A nanobody against the UPF0102 protein J6X82_05395

The starting design is a 124-residue nanobody (VHH) modelled against a helix and neighbouring strand of the UPF0102 protein J6X82_05395, from a Bacteroidales bacterium. All structures and binding effects described here are computed, and only experiment could confirm them.

Target sequence: MKTKKQIVGSRGEEEACLWLIGQGHRVLRRNWRASHLELDIITIRGRTIHIVEVKTRSGDTPVAPESKVDYLKRQRLVRAAGAFMNDSLRGSLPADVEVQFDVLTVVFEEPEPRIQYFPQAFIPMYF

Starting nanobody: QVQLVESGGGLVQTGDSLRLSCAASGRTSSIDIMGWFRQAPGKERELVAAIFVSSGSTYYADFAKGRFTISRDNAKNMLYLRMSSLKPEDTAVYYCAALDPTYSRGGNGYFDYWGQGTQVTVSS

Predicted complex (target, then binder):
């Protein structure tokens, strides 16, 4: 049986995915796994690969600062993105694509969800 | 492979309603998202509406909100677009499209599979 949090999270990723499609993104993968990390949504638009972390909340839950991803999570996301770029999609992508790490928040409200998109929420750092 | 065939287009008057249909056949079990796009002469193809196959979650472009409804019939593998309050600016070729996250043709579009399109013309 799914918890309320799991149900809200699953719906939030669907809303994010459809919203990104509406913004011109081509979805490459959803829920992609590399080692112990899961990448929520991976898209391409133009020559940029977007690694999109989705943060979902019900309407009565405080939303963490919209652009923050903790340091350890950032390191794991960068490693996972590297693995993704070396994987089976290599030949189908432009040779000089850039990789960008984004955050998208979904707050379920009436009459429709409120979405905020934070492109390039962080820039990769060593460590 | 997945094949998509649109129908239901035609010539209508401003204010009319029209329902487009899309029959999906082939290996449809891994289709995740379906949608309708449109392309007017001299313009780029644009999303009209999309739907998640499993959950029924929908998205609508701003011009479609309140006037268009996307839906599907799982038993018949049919996707629909009900259009109401039609305007001359809705004149376009309308395409059915499907996204399969497990397969890719290596194409340049948003979606993996596309129908041939059906013309909708709205006269003033």
């Amino acid at each position: 049986m799914k918890t309320k949090k799991q149900i809200v999270g699953s719906r939030g990723e669907e809303e994010a995915c459809l919203w990104l499609i509406g913004q011109g993104h081509r979805v490459l993968r959803r829920n992609w796994r590399a080692s112990h990390l899961e990448l929520d949504i991976i898209t391409i638009r133009g020559r940029t690969i977007h690694i999109v972390e989705v943060k979902t909340r019900s309407g009565d839950t405080p939303v963490a600062p919209e652009s923050k991803v903790d340091y350890l999570k950032r390191q794991r996301l960068v490693r996972a993105a590297g693995a993704f770029m070396n994987d089976s999609l290599r030949g189908s992508l432009p040779a000089d694509v850039e990789v960008q790490f984004d955050v998208l928040t979904v707050v379920f409200e009436e009459p429709e969800p409120r979405i905020q998109y934070f492109p390039q929420a962080f820039i990769p750092m060593y460590f | 492979q997945v094949q998509l065939v649109e129908s239901g287009g035609g010539l209508v008057q401003t204010g009319d309603s029209l329902r487009l249909s899309c029959a999906a056949s082939g290996r449809t079990s891994s289709i995740d998202i379906m949608g309708w796009f449109r392309q007017a002469p001299g313009k780029e193809r644009e999303l009209v509406a999309a739907i998640f196959v499993s959950s029924g979650s929908t998205y609508y472009a701003d011009f479609a909100k309140g006037r268009f409804t996307i839906s599907r019939d799982n038993a018949k593998n049919m996707l629909y677009l009900r259009m109401s309050s039609l305007k001359p600016e809705d004149t376009a070729v309308y395409y059915c499209a499907a996204l399969d996250p497990t397969y890719s043709r290596g194409g340049n579009g948003y979606f993996d599979y596309w129908g041939q399109g059906t013309q909708v013309t709205v006269s003033s």

Numbering runs sequentially along each chain, without an antibody scheme. The nanobody's CDR2 covers the helix: Phe52 rests against target Glu14, Cys17, Leu18 and Arg30, Tyr59 against target Leu18, Trp19 and Gly22, and Ser55 and Ser57 hydrogen-bond to target Glu14. In CDR1, Asp32 forms a salt bridge with target Arg30, and Ile33 meets target Leu18. Framework Leu47 and CDR3's Phe111 flank target Ile21, while CDR3 also reaches target Gly24 and Arg26. Each round swaps nanobody residues in the reference, the best design so far, and is judged against it.

1. Asp100Glu and Gly107Glu alter CDR3, where Asp100 has no stable contact and the Gly107 backbone hydrogen-bonds to target Arg26. The pair is predicted to be tolerated without benefit, and the reference stands. Neither glutamate settles on the target, and the lost bond may be offset by a new contact between nanobody Leu99 and target Val27.

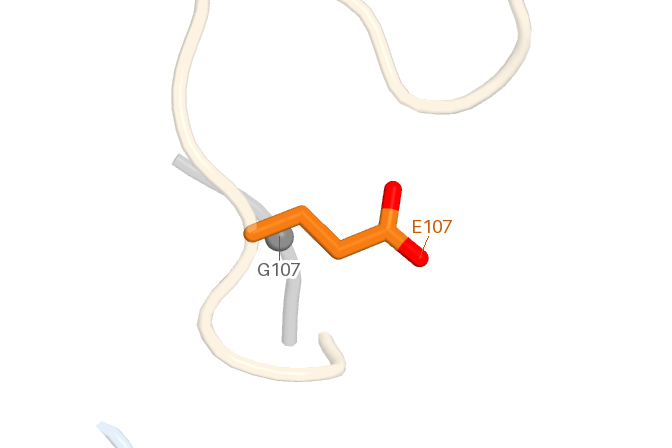
Gly107Glu, with no target residue near enough to draw; close-ups show old side chains in gray, new ones in orange and target residues in blue. Dashes in these pictures mark polar contacts in a single prediction; a bond that most other predictions lack is treated as absent in the text.

2. Arg105Thr replaces a CDR3 residue with no lasting contact, and Tyr110Leu one that lies against target Gly24. Predicted affinity rises, and both swaps enter the reference. Leu110 spans target Gly24, His25 and Arg26, and Thr105 brushes target Arg26 and Ser92, although nanobody Ile33 leaves target Leu18. A closer fit at 110 or less positive charge near the target's arginines could be responsible; the round cannot separate them.

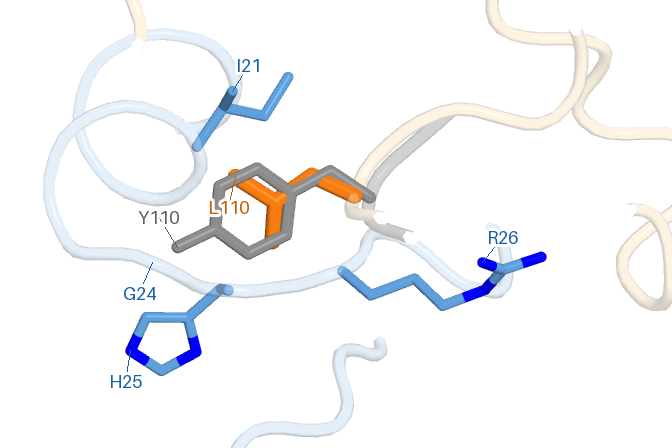
Tyr110Leu with target Ile21, Gly24, His25 and Arg26.

3. Leu99Phe enlarges a CDR3 side chain that rests on target Val27. The variant ranks far worse and is discarded. It cannot be placed reliably on the target, so its contacts are unknown, but a rigid aromatic ring may be too bulky for the space leucine occupies.

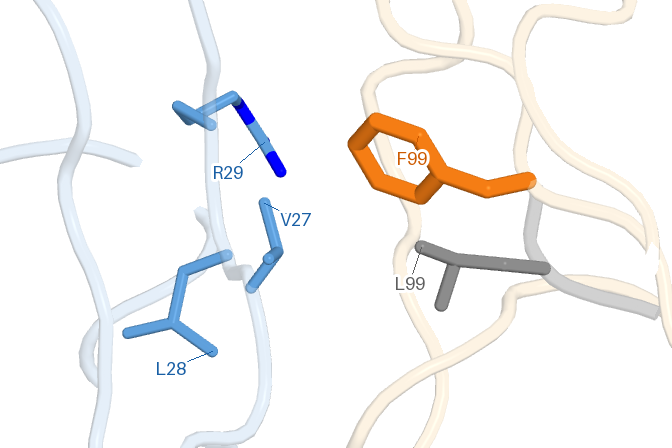
Leu99Phe with target Val27, Leu28 and Arg29.

4. Pro101Ile changes a CDR3 residue that only grazes target Leu28 and Arg29. The swap is predicted to be advantageous and is carried forward. Ile101 lies along target Val27, Arg29 and Arg30. Elsewhere in the nanobody, Ser104 gains a hydrogen bond to target Arg26 and Ile33 regains target Leu18, while Asp32 loses its salt bridge. Better nonpolar cover of the strand, perhaps helped by freeing the backbone from proline, appears to outweigh that loss.

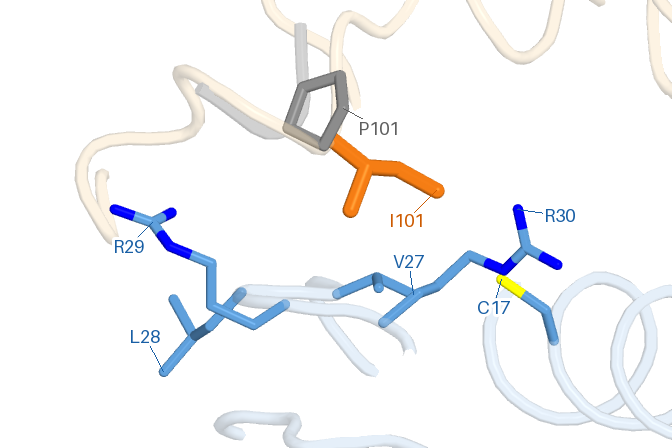
Pro101Ile with target Cys17, Val27, Leu28, Arg29 and Arg30.

5. Ile33Arg changes the CDR1 contact with target Leu18, and Thr105Ser a CDR3 residue whose backbone now hydrogen-bonds to target Ser92. Predicted affinity falls sharply, so neither is kept. The model finds no dependable arrangement for this complex. Forcing a long, charged side chain into a hydrophobic patch is a plausible cause, though the loss of threonine's methyl group may contribute.

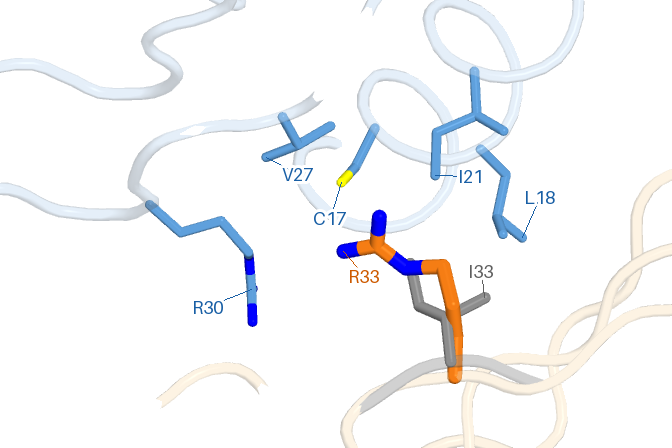
Ile33Arg, with the variant laid onto the earlier design's pose, beside target Cys17, Leu18, Ile21, Val27 and Arg30.

6. Gly107Glu returns on its own, at a CDR3 position now only skimming target Arg26. The ranking is essentially unchanged, and glycine stays. Glu107 hydrogen-bonds to that arginine through its backbone and forms no salt bridge, which suggests that the added charge goes unused.

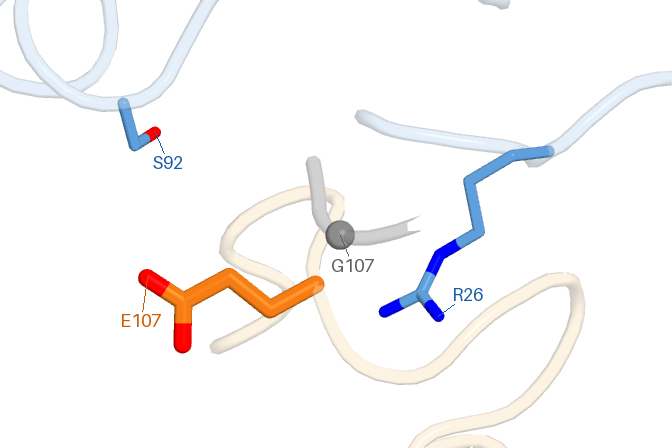
Gly107Glu with target Arg26 and Ser92.

7. In CDR2, Phe52Leu removes the ring lying against target Glu14, Cys17, Leu18 and Arg30, while Thr58Phe replaces a residue in slight contact with target Glu15 and Leu18. The design ranks worse and is dropped. The nanobody shifts: Leu52 reaches only target Glu14 and Glu15, and Phe58 merely grazes target Leu18. Tyr59 leaves target Leu18 and Trp19, and Asp32 approaches the like charge of target Glu14. Despite some new hydrogen bonds, hydrophobic cover of the helix shrinks, a likely cost that cannot be assigned to either swap alone.

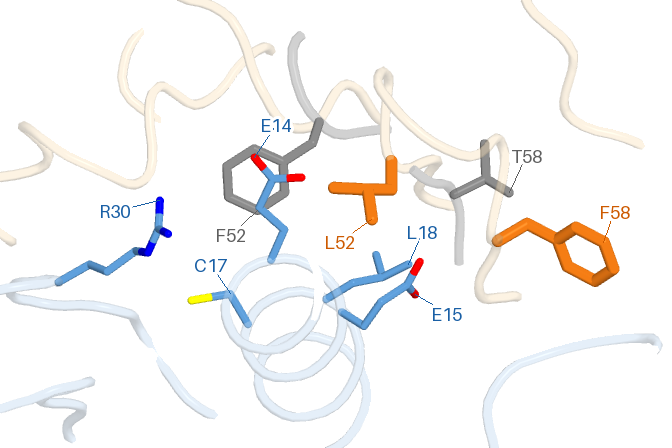
Phe52Leu and Thr58Phe with target Glu14, Glu15, Cys17, Leu18 and Arg30.

8. Thr102Ile and Ser104Ile make CDR3 more hydrophobic. Thr102 only brushes target Arg29, whereas Ser104 touches target Leu28 and hydrogen-bonds to Arg26, Arg29 and the Val27 backbone on the same strand. The pair is predicted to be severely damaging and is rejected. Ile104 now meets target Leu28, Leu89 and Ser92, bonding to the last through its backbone, and Ile102 grazes target Leu89. Other contacts rearrange, and the Asp32 salt bridge to target Arg30 returns. Loss of the serine's hydrogen bonds probably outweighs these gains, although that swap is not tested alone.

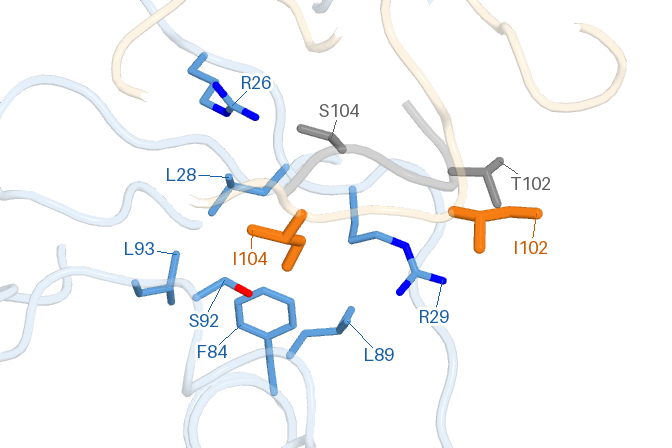
Ser104Ile and Thr102Ile with target Arg26, Leu28, Arg29, Phe84, Leu89, Ser92 and Leu93.

9. Gly106Pro replaces a flexible CDR3 residue in marginal contact with target Arg26 and Leu28. The variant ranks better and becomes the reference. The proline ring nestles against target Leu28, Ser92 and Leu93, and nanobody Ile33 extends to target Ile21. Proline probably fills a nonpolar hollow that glycine leaves open, and may also stiffen the loop in a suitable shape.

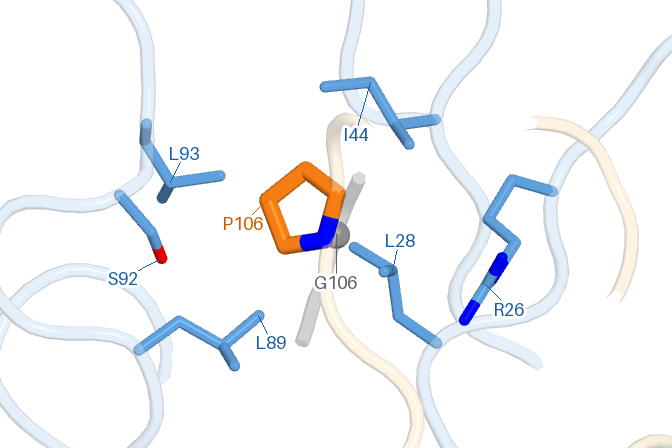
Gly106Pro with target Arg26, Leu28, Ile44, Leu89, Ser92 and Leu93.

10. Leu99Gln puts an amide where CDR3's leucine now lightly touches target Ile21, Arg26 and Val27. Predicted affinity falls, and leucine is retained. Gln99 stays loosely beside target Arg26 and Val27 but loses Ile21. Taken with the phenylalanine result, this suggests that the position needs both nonpolar character and moderate size.

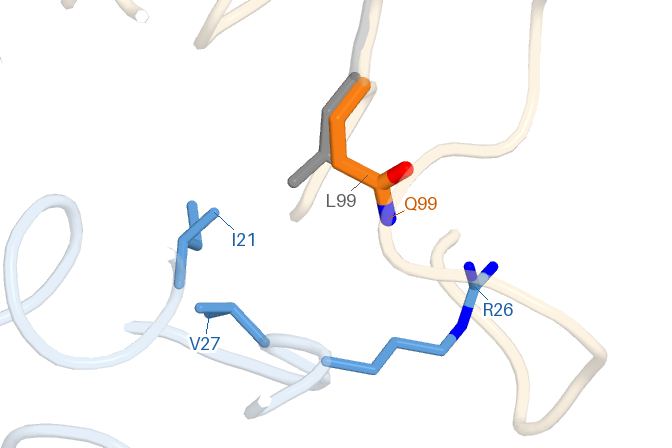
Leu99Gln with target Ile21, Arg26 and Val27.

11. Tyr59Arg changes the CDR2 residue over target Leu18, Trp19 and Gly22, and Leu110Phe the CDR3 residue against target Gly24 and His25. The combination ranks worse and is set aside. Arg59 loses target Gly22, Phe110 loses target His25 but gains a backbone bond to Arg26, and nanobody Ile33 leaves target Ile21. A poorer aromatic fit at 110 would agree with round 2, but the charge at 59 could also be responsible.

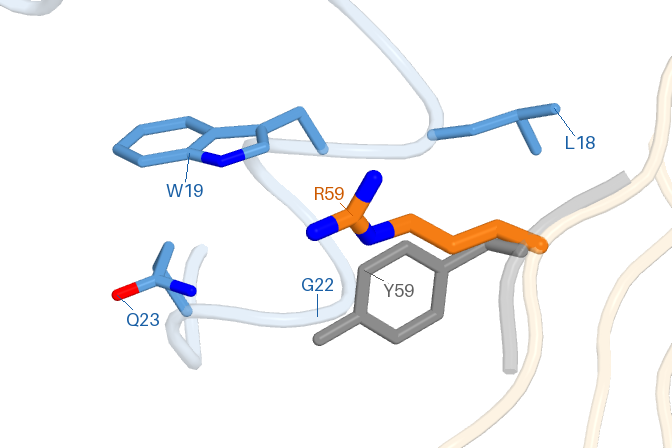
Tyr59Arg with target Leu18, Trp19, Gly22 and Gln23.

12. Tyr59Ser shortens the same CDR2 side chain over target Leu18, Trp19 and Gly22, while Thr102Arg changes a CDR3 residue whose backbone bonds to target Arg29. Predicted affinity holds level, leaving the reference in place. Ser59 keeps only target Leu18, and Arg102 just skims target Arg29. The reduced contacts do not explain this tolerance; unless the swaps compensate for each other, the tyrosine matters less than its footprint implies.

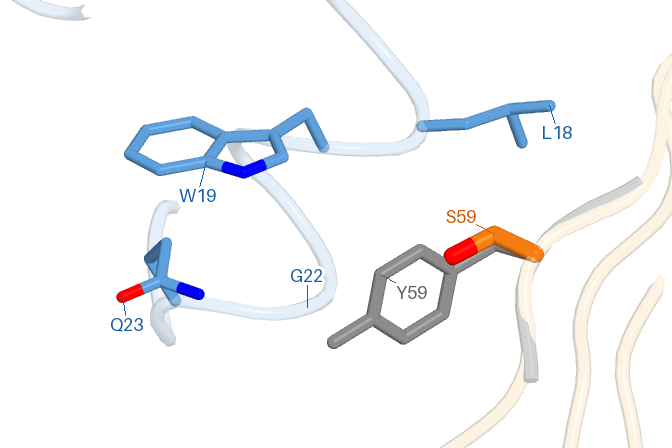
Tyr59Ser with target Leu18, Trp19, Gly22 and Gln23.

13. Ser57Thr adds a methyl group to a CDR2 residue now hydrogen-bonded to target Arg11 and Glu15. It is predicted to be neutral and is not adopted. Thr57 bonds to target Glu14 instead and leans on Glu14 and Glu15. In the nanobody, Ser54 loses its bond to target Glu14, Ile33 loses target Ile21, and Phe111 gains a backbone bond to target Arg26. These exchanges seem to cancel.

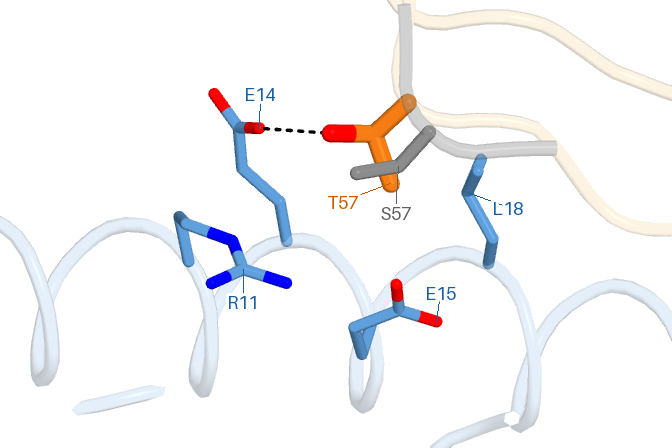
Ser57Thr with target Arg11, Glu14, Glu15 and Leu18.

14. Thr102Lys and Gly109Asp introduce opposite charges at CDR3 positions whose backbones bond to target Arg29 and Arg26, respectively. The variant ranks about the same, and neither swap is kept. Both bonds survive, presumably because they do not depend on the side chains.

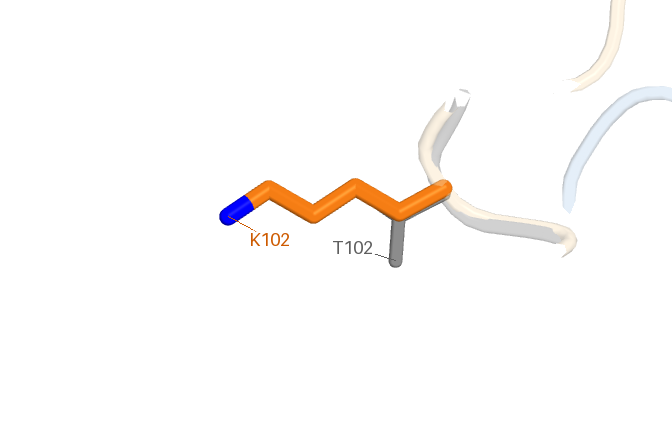
Thr102Lys, with no target residue close enough to be drawn.

15. Gly109Asp is tried alone, where the glycine backbone bonds to target Arg26. It is predicted to be tolerated but offers no gain, so the reference is unchanged. Asp109 keeps the bond without forming a salt bridge, again suggesting that merely placing an acid near this arginine is insufficient.

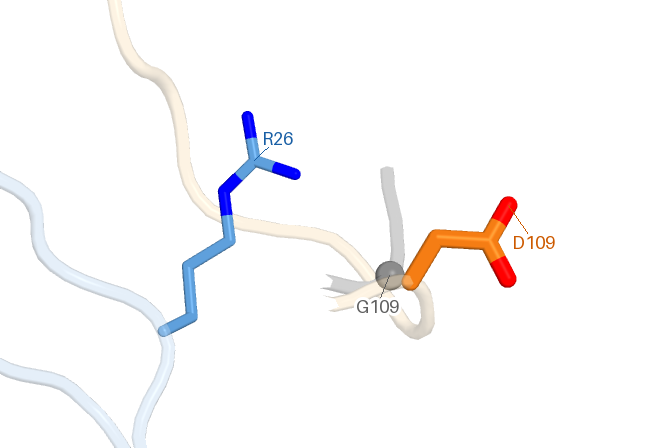
Gly109Asp with target Arg26.

16. Tyr103Glu replaces a CDR3 ring at the fringe of target Arg29. Predicted affinity scarcely moves, and tyrosine remains. Glu103 makes equally slight contact, so neither side chain appears to contribute much.

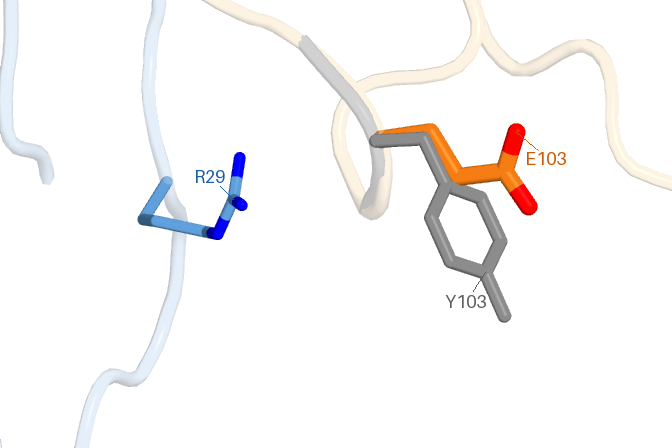
Tyr103Glu with target Arg29.

17. Asn108Asp adds a charge to a CDR3 residue that brushes target Arg26. The design ranks level with the reference, which is retained. Asp108 has no persistent contact with the target, consistent with a peripheral position.

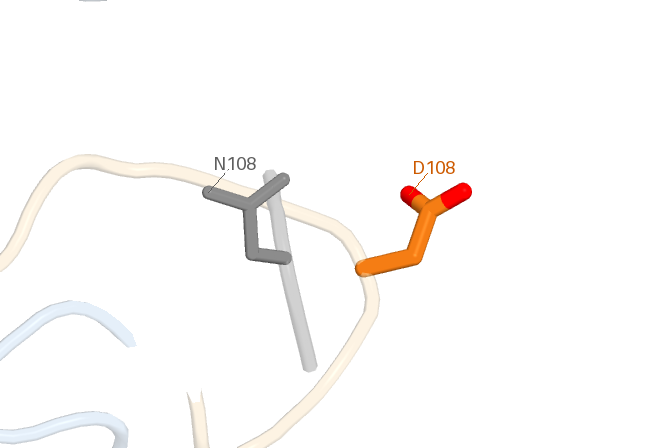
Asn108Asp, with the old binder laid onto the new pose and no target residue near enough to draw.

The best design overall is that of round 9, carrying Pro101Ile, Arg105Thr, Gly106Pro and Tyr110Leu. It ranks far better than the start, and its interface is predicted with confidence.

Final nanobody: QVQLVESGGGLVQTGDSLRLSCAASGRTSSIDIMGWFRQAPGKERELVAAIFVSSGSTYYADFAKGRFTISRDNAKNMLYLRMSSLKPEDTAVYYCAALDITYSTPGNGLFDYWGQGTQVTVSS

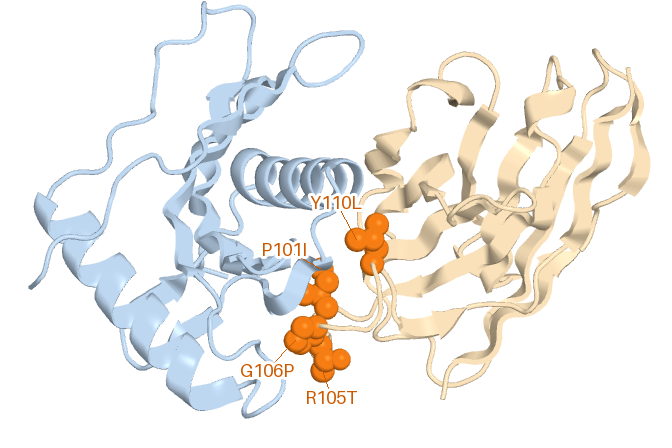
The final complex, with the target in pale blue, the nanobody in pale orange and side chains that differ from the start as orange spheres.

On the target's helix, the predictions favor hydrophobic cover of Leu18 and Ile21, supplied by nanobody Ile33, Leu47, Phe52 and Phe111. Small hydroxyl side chains at nanobody positions 54, 55 and 57 suit the charged patch of target Arg11, Glu14 and Glu15.

Along the strand from target Arg26 to Arg30, they favor a close-fitting CDR3: aliphatic residues at 99 and 101, a small hydrogen-bonding serine at 104, and proline at 106 against target Leu28 and Leu93. Thr105 beside target Leu89 and Leu110 over target Gly24 and His25 are supported as a pair. Target Arg26 is held by nanobody Ser104, backbone bonds and a salt bridge from Asp112, and extra acids at 103 or 107 to 109 bring no predicted benefit.

The predictions disfavor an aromatic or polar residue at nanobody position 99. With less certainty, because the evidence comes from paired swaps, they also argue against charge at 33, a smaller residue at 52, hydrophobic bulk at 104 and a ring at 110.